# Mutating an antibody Fv against PqqD

The starting design is an antibody Fv modelled against a helix of coenzyme PQQ synthesis protein D (PqqD) from Desulfobulbaceae.

Target: MNIKIKLNSIYRQADNIVTRKVMDETLLVPISGDLASMDELYTLNDTGAFIWQALDGTRTLAEIGKQLEQEYDTPLEAIEVDMLEIMSGLAGAGLIDGEA

Starting design: VH: EVQLQESGPSLVKPSQTLSLTCSVTGDSISDYLWSWIRKFPGNKLEYMGYIYSEDYTYYHPSLKSRISITRDTSKNQYYLQLNSVTTEDTATYYCASYFLDVWGAGTTVTVSS VL: DIVLTQSPATLSVTPGDSVSLSCRASQSVFRKLHWYQQKSHESPRLLIKYVSQLESGIPSRFSGSGSGTDFTLSINSVETEDFGMYFCQQSQKLPATFGGGTKLEIK

This is the structural model for those sequences.
Amino acid sequence: MNIKIKLNSIYRQADNIVTRKVMDETLLVPISGDLASMDELYTLNDTGAFIWQALDGTRTLAEIGKQLEQEYDTPLEAIEVDMLEIMSGLAGAGLIDGEA
Amino acid sequence: EVQLQESGPSLVKPSQTLSLTCSVTGDSISDYLWSWIRKFPGNKLEYMGYIYSEDYTYYHPSLKSRISITRDTSKNQYYLQLNSVTTEDTATYYCASYFLDVWGAGTTVTVSS
Amino acid sequence: DIVLTQSPATLSVTPGDSVSLSCRASQSVFRKLHWYQQKSHESPRLLIKYVSQLESGIPSRFSGSGSGTDFTLSINSVETEDFGMYFCQQSQKLPATFGGGTKLEIK
Repeated sequence: MNIKIKLNSIYRQADNIVTRKVMDETLLVPISGDLASMDELYTLNDTGAFIWQALDGTRTLAEIGKQLEQEYDTPLEAIEVDMLEIMSGLAGAGLIDGEA
Repeated sequence: EVQLQESGPSLVKPSQTLSLTCSVTGDSISDYLWSWIRKFPGNKLEYMGYIYSEDYTYYHPSLKSRISITRDTSKNQYYLQLNSVTTEDTATYYCASYFLDVWGAGTTVTVSS
Repeated sequence: DIVLTQSPATLSVTPGDSVSLSCRASQSVFRKLHWYQQKSHESPRLLIKYVSQLESGIPSRFSGSGSGTDFTLSINSVETEDFGMYFCQQSQKLPATFGGGTKLEIK
């Protein structure tokens, strides 16, 4: 849970998290373990959902960021700052594992 | 382990420019965000801004006209420059990682005639 | 700017007491509320991030709760090393802002 987010590191989704699309947001729903006792659900916008789906333990955040740059035509530095924010929030909520 | 240490003058005259250095050891400053914070007499903390790259910085709106945060990745250092200081800029200045989980020791700067 | 209001300003206790420190935000910061300890002549030390997540190396007698605009830091059985200043900080909206602090002192 005390993961420091680095662009050149590889991350993956924590076990037992499913997603649900509700309107324009993606909800992360823990289905077992300590996270299932949380009284608040974690929500992601479209960028966060894209990053979440890419967290399969095979790519660095830097590589995911370049993919986002290609798909959304947004400057890479802005994407990288957003990724550090989103990933820090996911790490703080215990929803990711680092350096798989 | 990442460590940060501030350096610079402890006394600056009004209207001059305050210049501070943060030296970072234990990790590269590249590809991450690095902050400056200050603590006024009376325990008020103020977030001053961050640097991600030469072209990507953030500055507190109240400071935007007179603050500059820069870096030198070859020295693994980043810098604070605050122009046109007044006695109200007297504070302890800290450098810190972006998420404020690692702080330097702080350096006290007095602005006085 | 989001204003964080901490109360009480000073809390005088005997070691072994349990205490609660309040932080109230002028608008919702959701769960992006963090707690710091600062002892005399030291830099701030992160205790709790995202309301309730204990930073590595912080004793389990510290805990946090709340959401939205109303947050609490609790210390179960205060120890002598716990005396000092405590600040809350929000990261929901730039600029990041800090509360005015609560001084925890020996009675």

All structures and effects on binding are computed predictions, not measurements. Binder residues carry H: (heavy) or L: (light), target residues have no prefix, and numbering is sequential along each chain.

H:Y52 and H:Y56 cover the helix around E77 and V81, with hydrogen bonds from H:Y52 to E80 and H:S53 to E77. Further along, H:Y32 and H:L33 meet L84, H:Y98 bonds to E85, and H:F99 lies against E85 and S88. L:Y50 covers G89 and G92, and L:Q53 bonds to the G92 backbone. Nearby loops supply L7 for H:D31, N2 for L:K49 and E40 for L:R31.

Each candidate is made from the baseline, the best design so far. Its mutations carry forward only if it becomes the new baseline.

## H:Y98H/L:Y50T/L:L54T

Problem: What happens to binding with H:Y98H/L:Y50T/L:L54T?

Solution: Predicted binding stays put. H:H98 keeps the hydrogen bond to E85 but loses the packing, and the shorter L:T50 leaves G89 and G92. Neither L:L54 nor L:T54 holds the target. The contacts do not explain why these losses are tolerated.

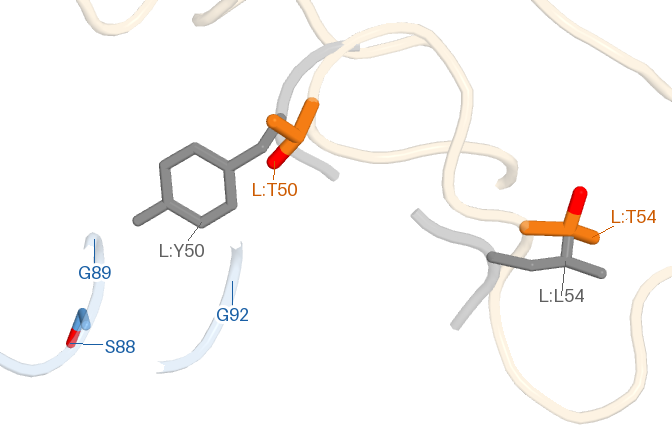
L:Y50T/L:L54T with S88, G89 and G92, showing old side chains in gray, new ones in orange and target residues in blue. Throughout, dashed lines are the polar contacts of just the one model drawn; the discussion ignores those that don't recur across predictions.

## H:Y32E/H:S53G/L:L94K

Problem: Does H:Y32E/H:S53G/L:L94K improve recognition?

Solution: No; modelled recognition is essentially unaffected. H:E32 trades packing against K4 and L84 for a salt bridge to K6, H:G53 drops the E77 bond, and L:K94 grazes V81 and E85. H:L33 also leaves L84, and L:K49 loses its N2 bond. The new charge pair may offset these losses.

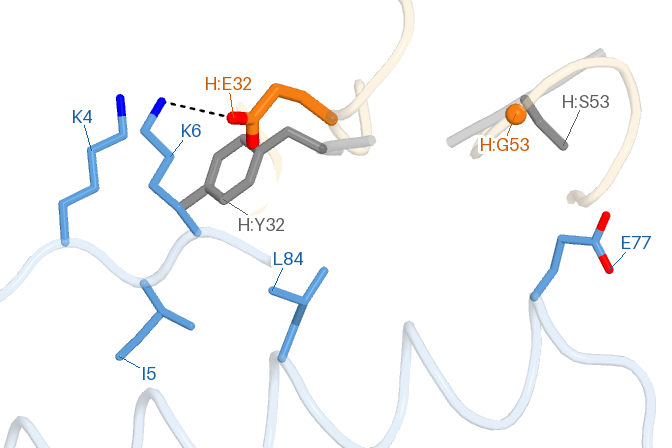
H:Y32E/H:S53G with K4, K6, E77 and L84.

## H:D31E/H:S53D/L:R31M

Problem: Would H:D31E/H:S53D/L:R31M be preferred over the baseline?

Solution: No, the baseline is predicted to bind far better. The candidate cannot be placed reliably. Methionine cannot keep L:R31's salt bridge to E40, H:D53 may repel E77, and H:E31 lengthens a side chain that rested on L7. Any of these could contribute.

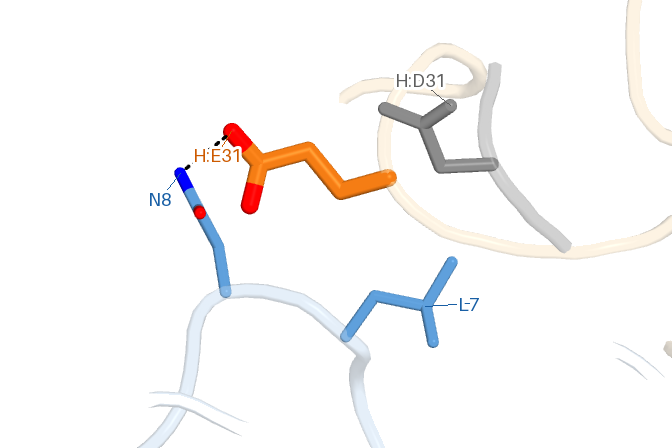
H:D31E with L7 and N8.

## H:F99Y/L:K49P

Problem: Is H:F99Y/L:K49P affinity-maturing?

Solution: No, computed affinity stays flat. H:Y99 remains on S88 and exchanges E85 packing for a hydrogen bond to the L84 backbone. L:P49 gives up the N2 bond and rests against M1. The trades appear to balance.

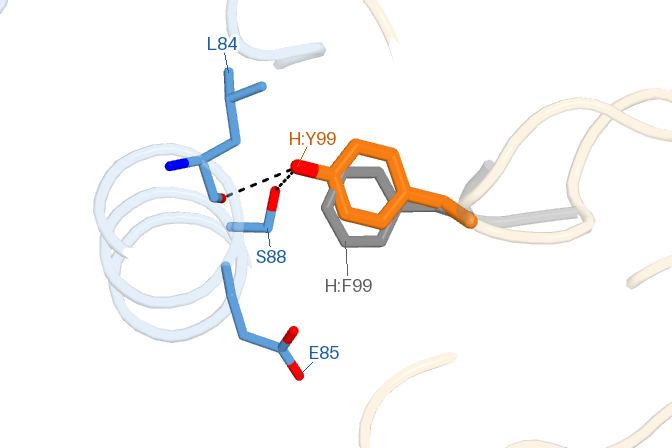
H:F99Y with L84, E85 and S88.

## H:Y52F/L:K49H

Problem: Is H:Y52F/L:K49H an upgrade or a downgrade?

Solution: Neither; the prediction is a sideways move. Lacking a hydroxyl, H:F52 loses the E80 bond, yet still covers E77, E80 and V81 and adds L7, suggesting that the ring matters more. L:H49 loses the N2 bond and skims S88. Elsewhere, H:Y32 leaves K4 and H:L33 leaves L84.

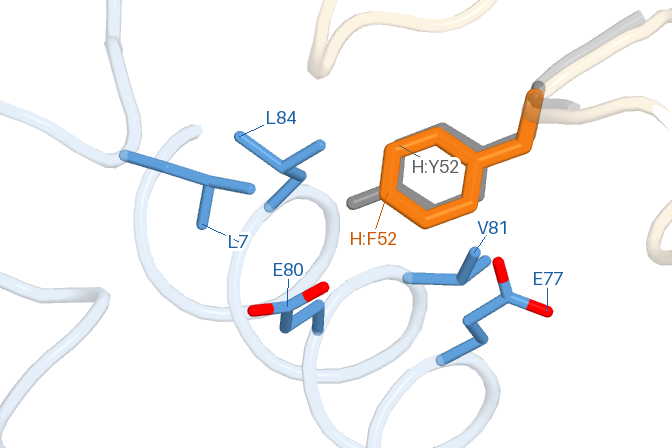
H:Y52F with L7, E77, E80 and V81.

## H:L33P/L:Q53N

Problem: What happens to binding if H:L33P/L:Q53N is introduced?

Solution: Predicted binding increases greatly, making this the new baseline. H:P33 keeps L84 but releases V81, and the shorter L:N53 preserves the G92 backbone bond. L:Y50 gains S88, while H:Y32 loses K4 and H:S53 its E77 bond. Proline restricts the backbone and may steady its loop, but neither mutation is tested alone, and the contacts hardly explain so large a gain.

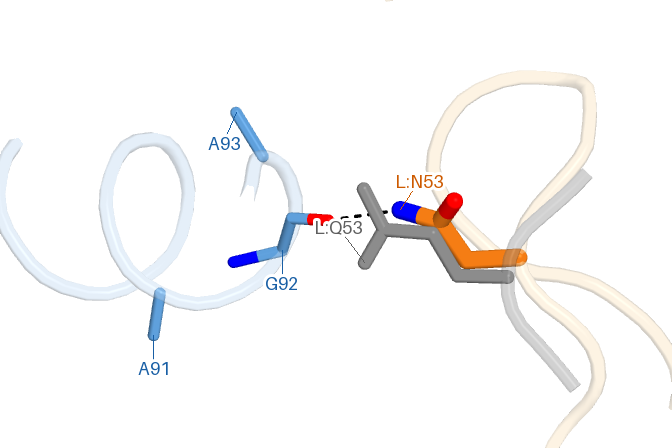
L:Q53N with A91, G92 and A93.

## H:E54K/L:A96S

Problem: Does H:E54K/L:A96S confer better recognition?

Solution: No; predicted recognition is about the same. Neither position holds the target before or after, which probably explains why even a charge reversal is tolerated.

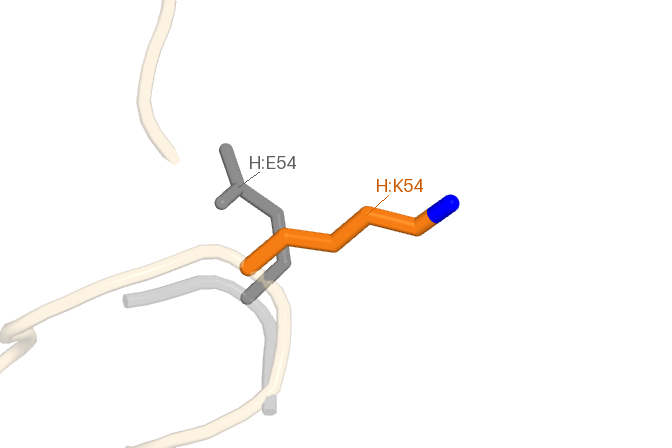
H:E54K, with no target residue near enough to draw.

## H:Y32D/H:Y52D

Problem: Would H:Y32D/H:Y52D engage the target better than the baseline?

Solution: No, the baseline is expected to bind better. The rings covering L84, E77, E80 and V81 are gone, and the Fv sits differently: H:D52 forms a salt bridge with R20 and H:D32 brushes M23. Small carboxylates plausibly suit neither the original site's glutamates nor its hydrophobic residues.

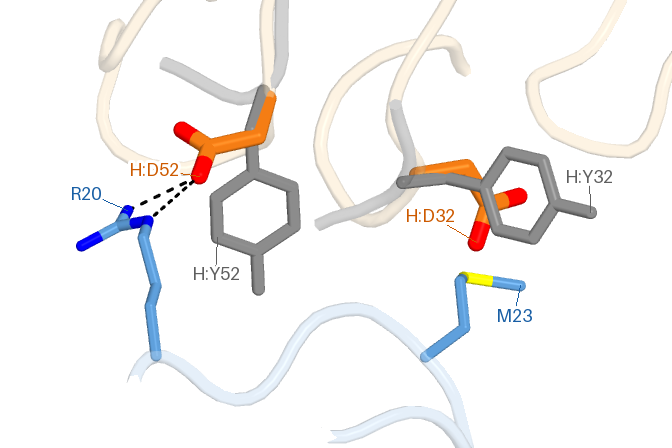
H:Y32D/H:Y52D with R20 and M23, the old binder superimposed on the new pose.

## H:F99Y/L:L54N

Problem: Would H:F99Y/L:L54N mature affinity?

Solution: No, it erodes predicted affinity. H:Y99 keeps L84 and S88 and adds I5 and an L84 backbone bond, but it and H:Y98 stop packing against E85, and H:Y32 leaves L84. L:N54 newly grazes N2. H:F99Y is tolerated alongside L:K49P in the starting design, so the cost may come from L:L54N or the changed surroundings.

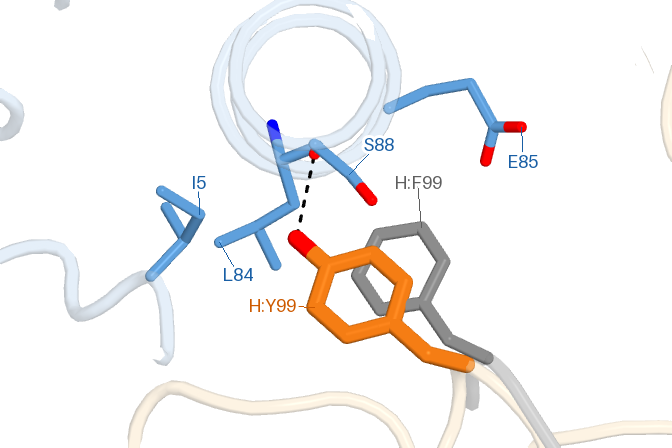
H:F99Y with I5, L84, E85 and S88.

## H:Y98F/L:S52K/L:N53V

Problem: For binding, is H:Y98F/L:S52K/L:N53V an upgrade or a downgrade?

Solution: A predicted upgrade, and the new baseline. H:F98 loses the E85 hydrogen bond but lies against both E85 and V81. L:V53 gives up the G92 bond for glancing contacts with M1, N2 and G92, while L:K52, like the serine, stays clear. L:Y50 gains G92 packing and a G89 backbone bond. A closer fit of these rings may outweigh the lost bonds, though no mutation is isolated.

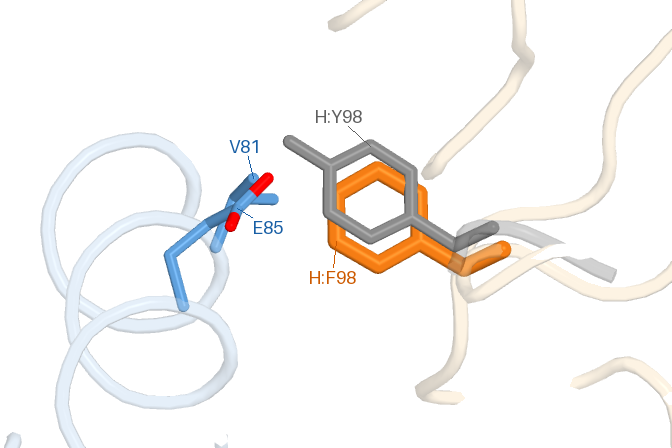
H:Y98F with V81 and E85.

## H:Y32Q/H:S53G

Problem: How does binding respond to H:Y32Q/H:S53G?

Solution: Computed binding holds level. H:Q32 leaves L84, and H:G53 loses the E77 bond, which this baseline has regained. Neighbouring rings may compensate: H:Y50 reaches V81, H:F98 reaches L84, and H:F99 trades E85 for I5.

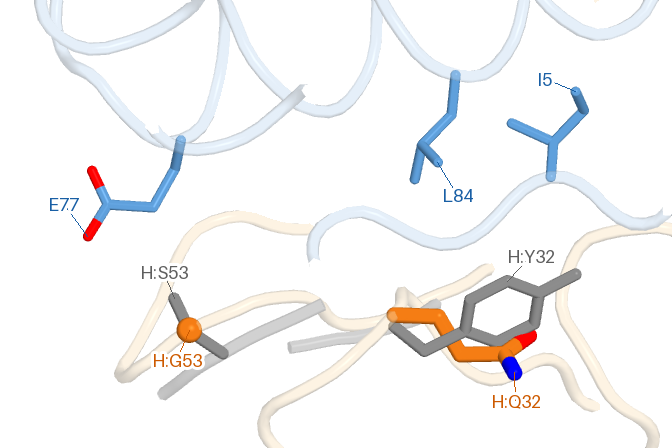
H:Y32Q/H:S53G with I5, E77 and L84.

## H:Y32M/H:Y52I/H:F98G

Problem: Does H:Y32M/H:Y52I/H:F98G improve recognition?

Solution: No, predicted recognition worsens sharply, and no dependable pose emerges. The mutations strip away rings that cover the helix from E77 to E85. Since other candidates tolerate losing H:Y32, H:Y52I and H:F98G are the likelier causes.

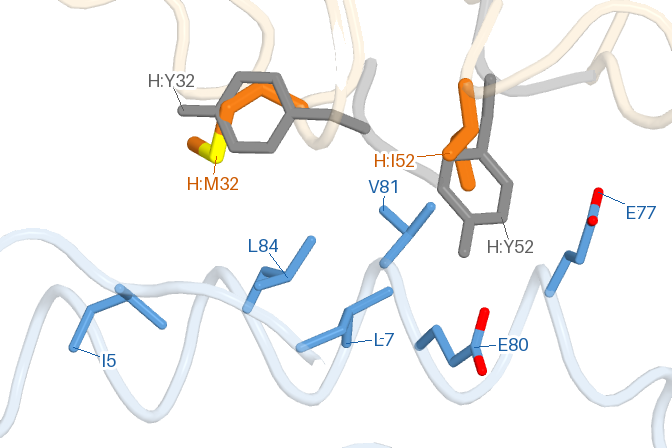
H:Y32M/H:Y52I with E77, E80, V81 and L84.

## H:S53G/L:Y50F

Problem: Would H:S53G/L:Y50F be preferred over the baseline?

Solution: No; neither is predicted to bind better. H:G53 loses the E77 bond, and H:Y50 gains V81. L:F50 loses hydrogen bonds to S88 and the G89 backbone but still covers S88, G89 and G92. These small residues probably offer a flat surface for either ring.

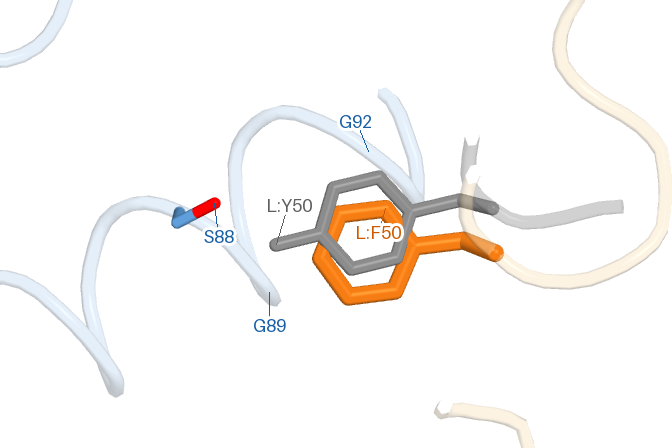
L:Y50F with S88, G89 and G92.

## H:F99V/H:D101Y

Problem: Does H:F99V/H:D101Y count as affinity-maturing?

Solution: No, modelled affinity falls. Where H:F99 spans L84, E85 and S88, valine only skims S88. H:Y101 replaces the K4 salt bridge with packing against N2. The Fv shifts, bringing H:D27, H:S28 and H:Y32 to K4 and taking L:Y50 off S88. The lost ring, the lost charge or both may be responsible.

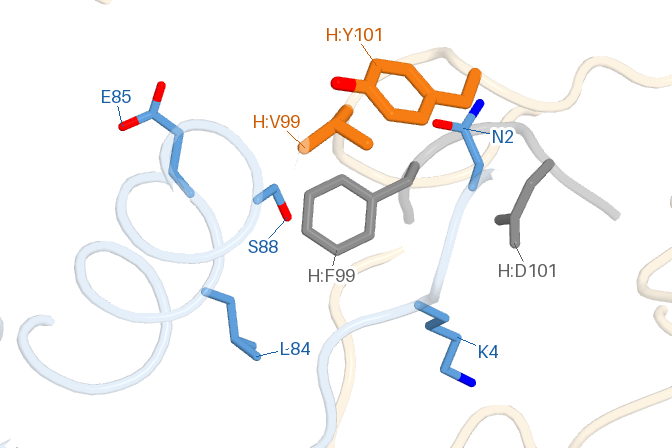
H:F99V/H:D101Y with N2, K4, L84, E85 and S88.

## H:Y50M/H:Y52H/L:K49H

Problem: Is H:Y50M/H:Y52H/L:K49H a step up or down?

Solution: A large predicted step down, with no trustworthy placement. In the baseline, H:Y50 grazes V81, H:Y52 covers E77, E80 and V81, and L:K49 bonds to N2. L:K49H is tolerated in an earlier candidate, which points toward the heavy chain, where a smaller, more polar histidine may replace tyrosine poorly.

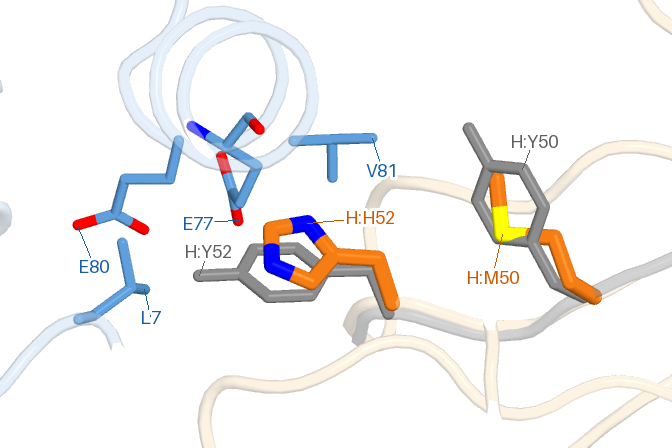
H:Y50M/H:Y52H with L7, E77, E80 and V81, the candidate superimposed on the earlier pose.

## L:S56D/L:L94K

Problem: What happens to binding with L:S56D/L:L94K?

Solution: Predicted binding increases, and this becomes the baseline. Where serine only brushes N2, L:D56 packs and hydrogen-bonds, its carboxylate being a good acceptor. L:K94 newly grazes the oppositely charged E85, and H:Y50 settles against V81. The earlier candidate containing L:L94K is neutral, so L:S56D may contribute more, though this is unproven.

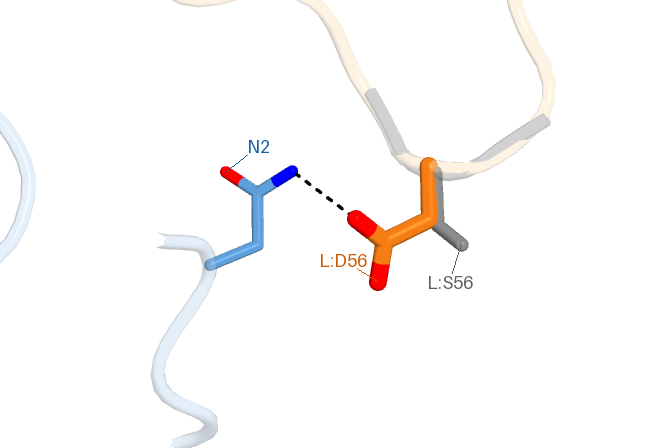
L:S56D with N2.

## H:Y52R/H:S53A

Problem: Does H:Y52R/H:S53A give better recognition?

Solution: No, modelled recognition is far worse, and the pose is uncertain. H:S53 only grazes E77 here and tolerates glycine elsewhere, so H:Y52R is the likelier cause. Despite the nearby glutamates, flexible arginine apparently cannot replace a ring spanning L7, E77, E80 and V81.

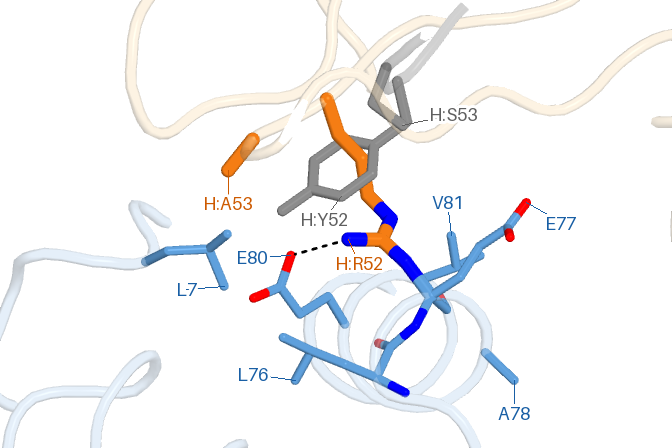
H:Y52R/H:S53A with L7, E77, E80 and V81.

## The final design

The best design carries H:L33P/H:Y98F/L:S52K/L:Q53V/L:S56D/L:L94K, reaching L:V53 by way of asparagine. It has a confidently modelled interface and is predicted to bind far better than the start.

Final design: VH: EVQLQESGPSLVKPSQTLSLTCSVTGDSISDYPWSWIRKFPGNKLEYMGYIYSEDYTYYHPSLKSRISITRDTSKNQYYLQLNSVTTEDTATYYCASFFLDVWGAGTTVTVSS VL: DIVLTQSPATLSVTPGDSVSLSCRASQSVFRKLHWYQQKSHESPRLLIKYVKVLEDGIPSRFSGSGSGTDFTLSINSVETEDFGMYFCQQSQKKPATFGGGTKLEIK

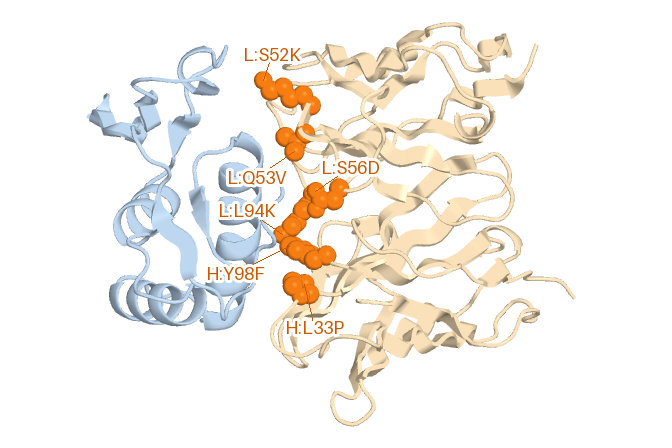
The final complex, with the target pale blue, the binder pale orange and mutated side chains as orange spheres.

## What PqqD wants from a binder

The predictions favor aromatic rings along the helix: H:Y52 and H:Y56 around E77 and V81, H:F98 and H:F99 from V81 to S88, and L:Y50 over S88, G89 and G92, although the starting design tolerates losing that ring. Hydroxyls seem less important, since phenylalanine can stand in for H:Y52, H:Y98 and L:Y50. H:P33 against L84 belongs to the pair with the largest gain.

At the target's N-terminal loop, they favor acidic partners: L:D56 for N2, H:D101 and L:E55 for K4, and H:D27 for K6. H:Y32, H:S53 and H:E54 leave some room for variation.

Because mutations always come in groups, the warnings are inferences. The predictions argue against replacing H:Y52 with anything lacking its six-membered ring, shrinking H:F98, shrinking H:F99 while removing H:D101's charge, and adding an acid beside E77 while removing L:R31.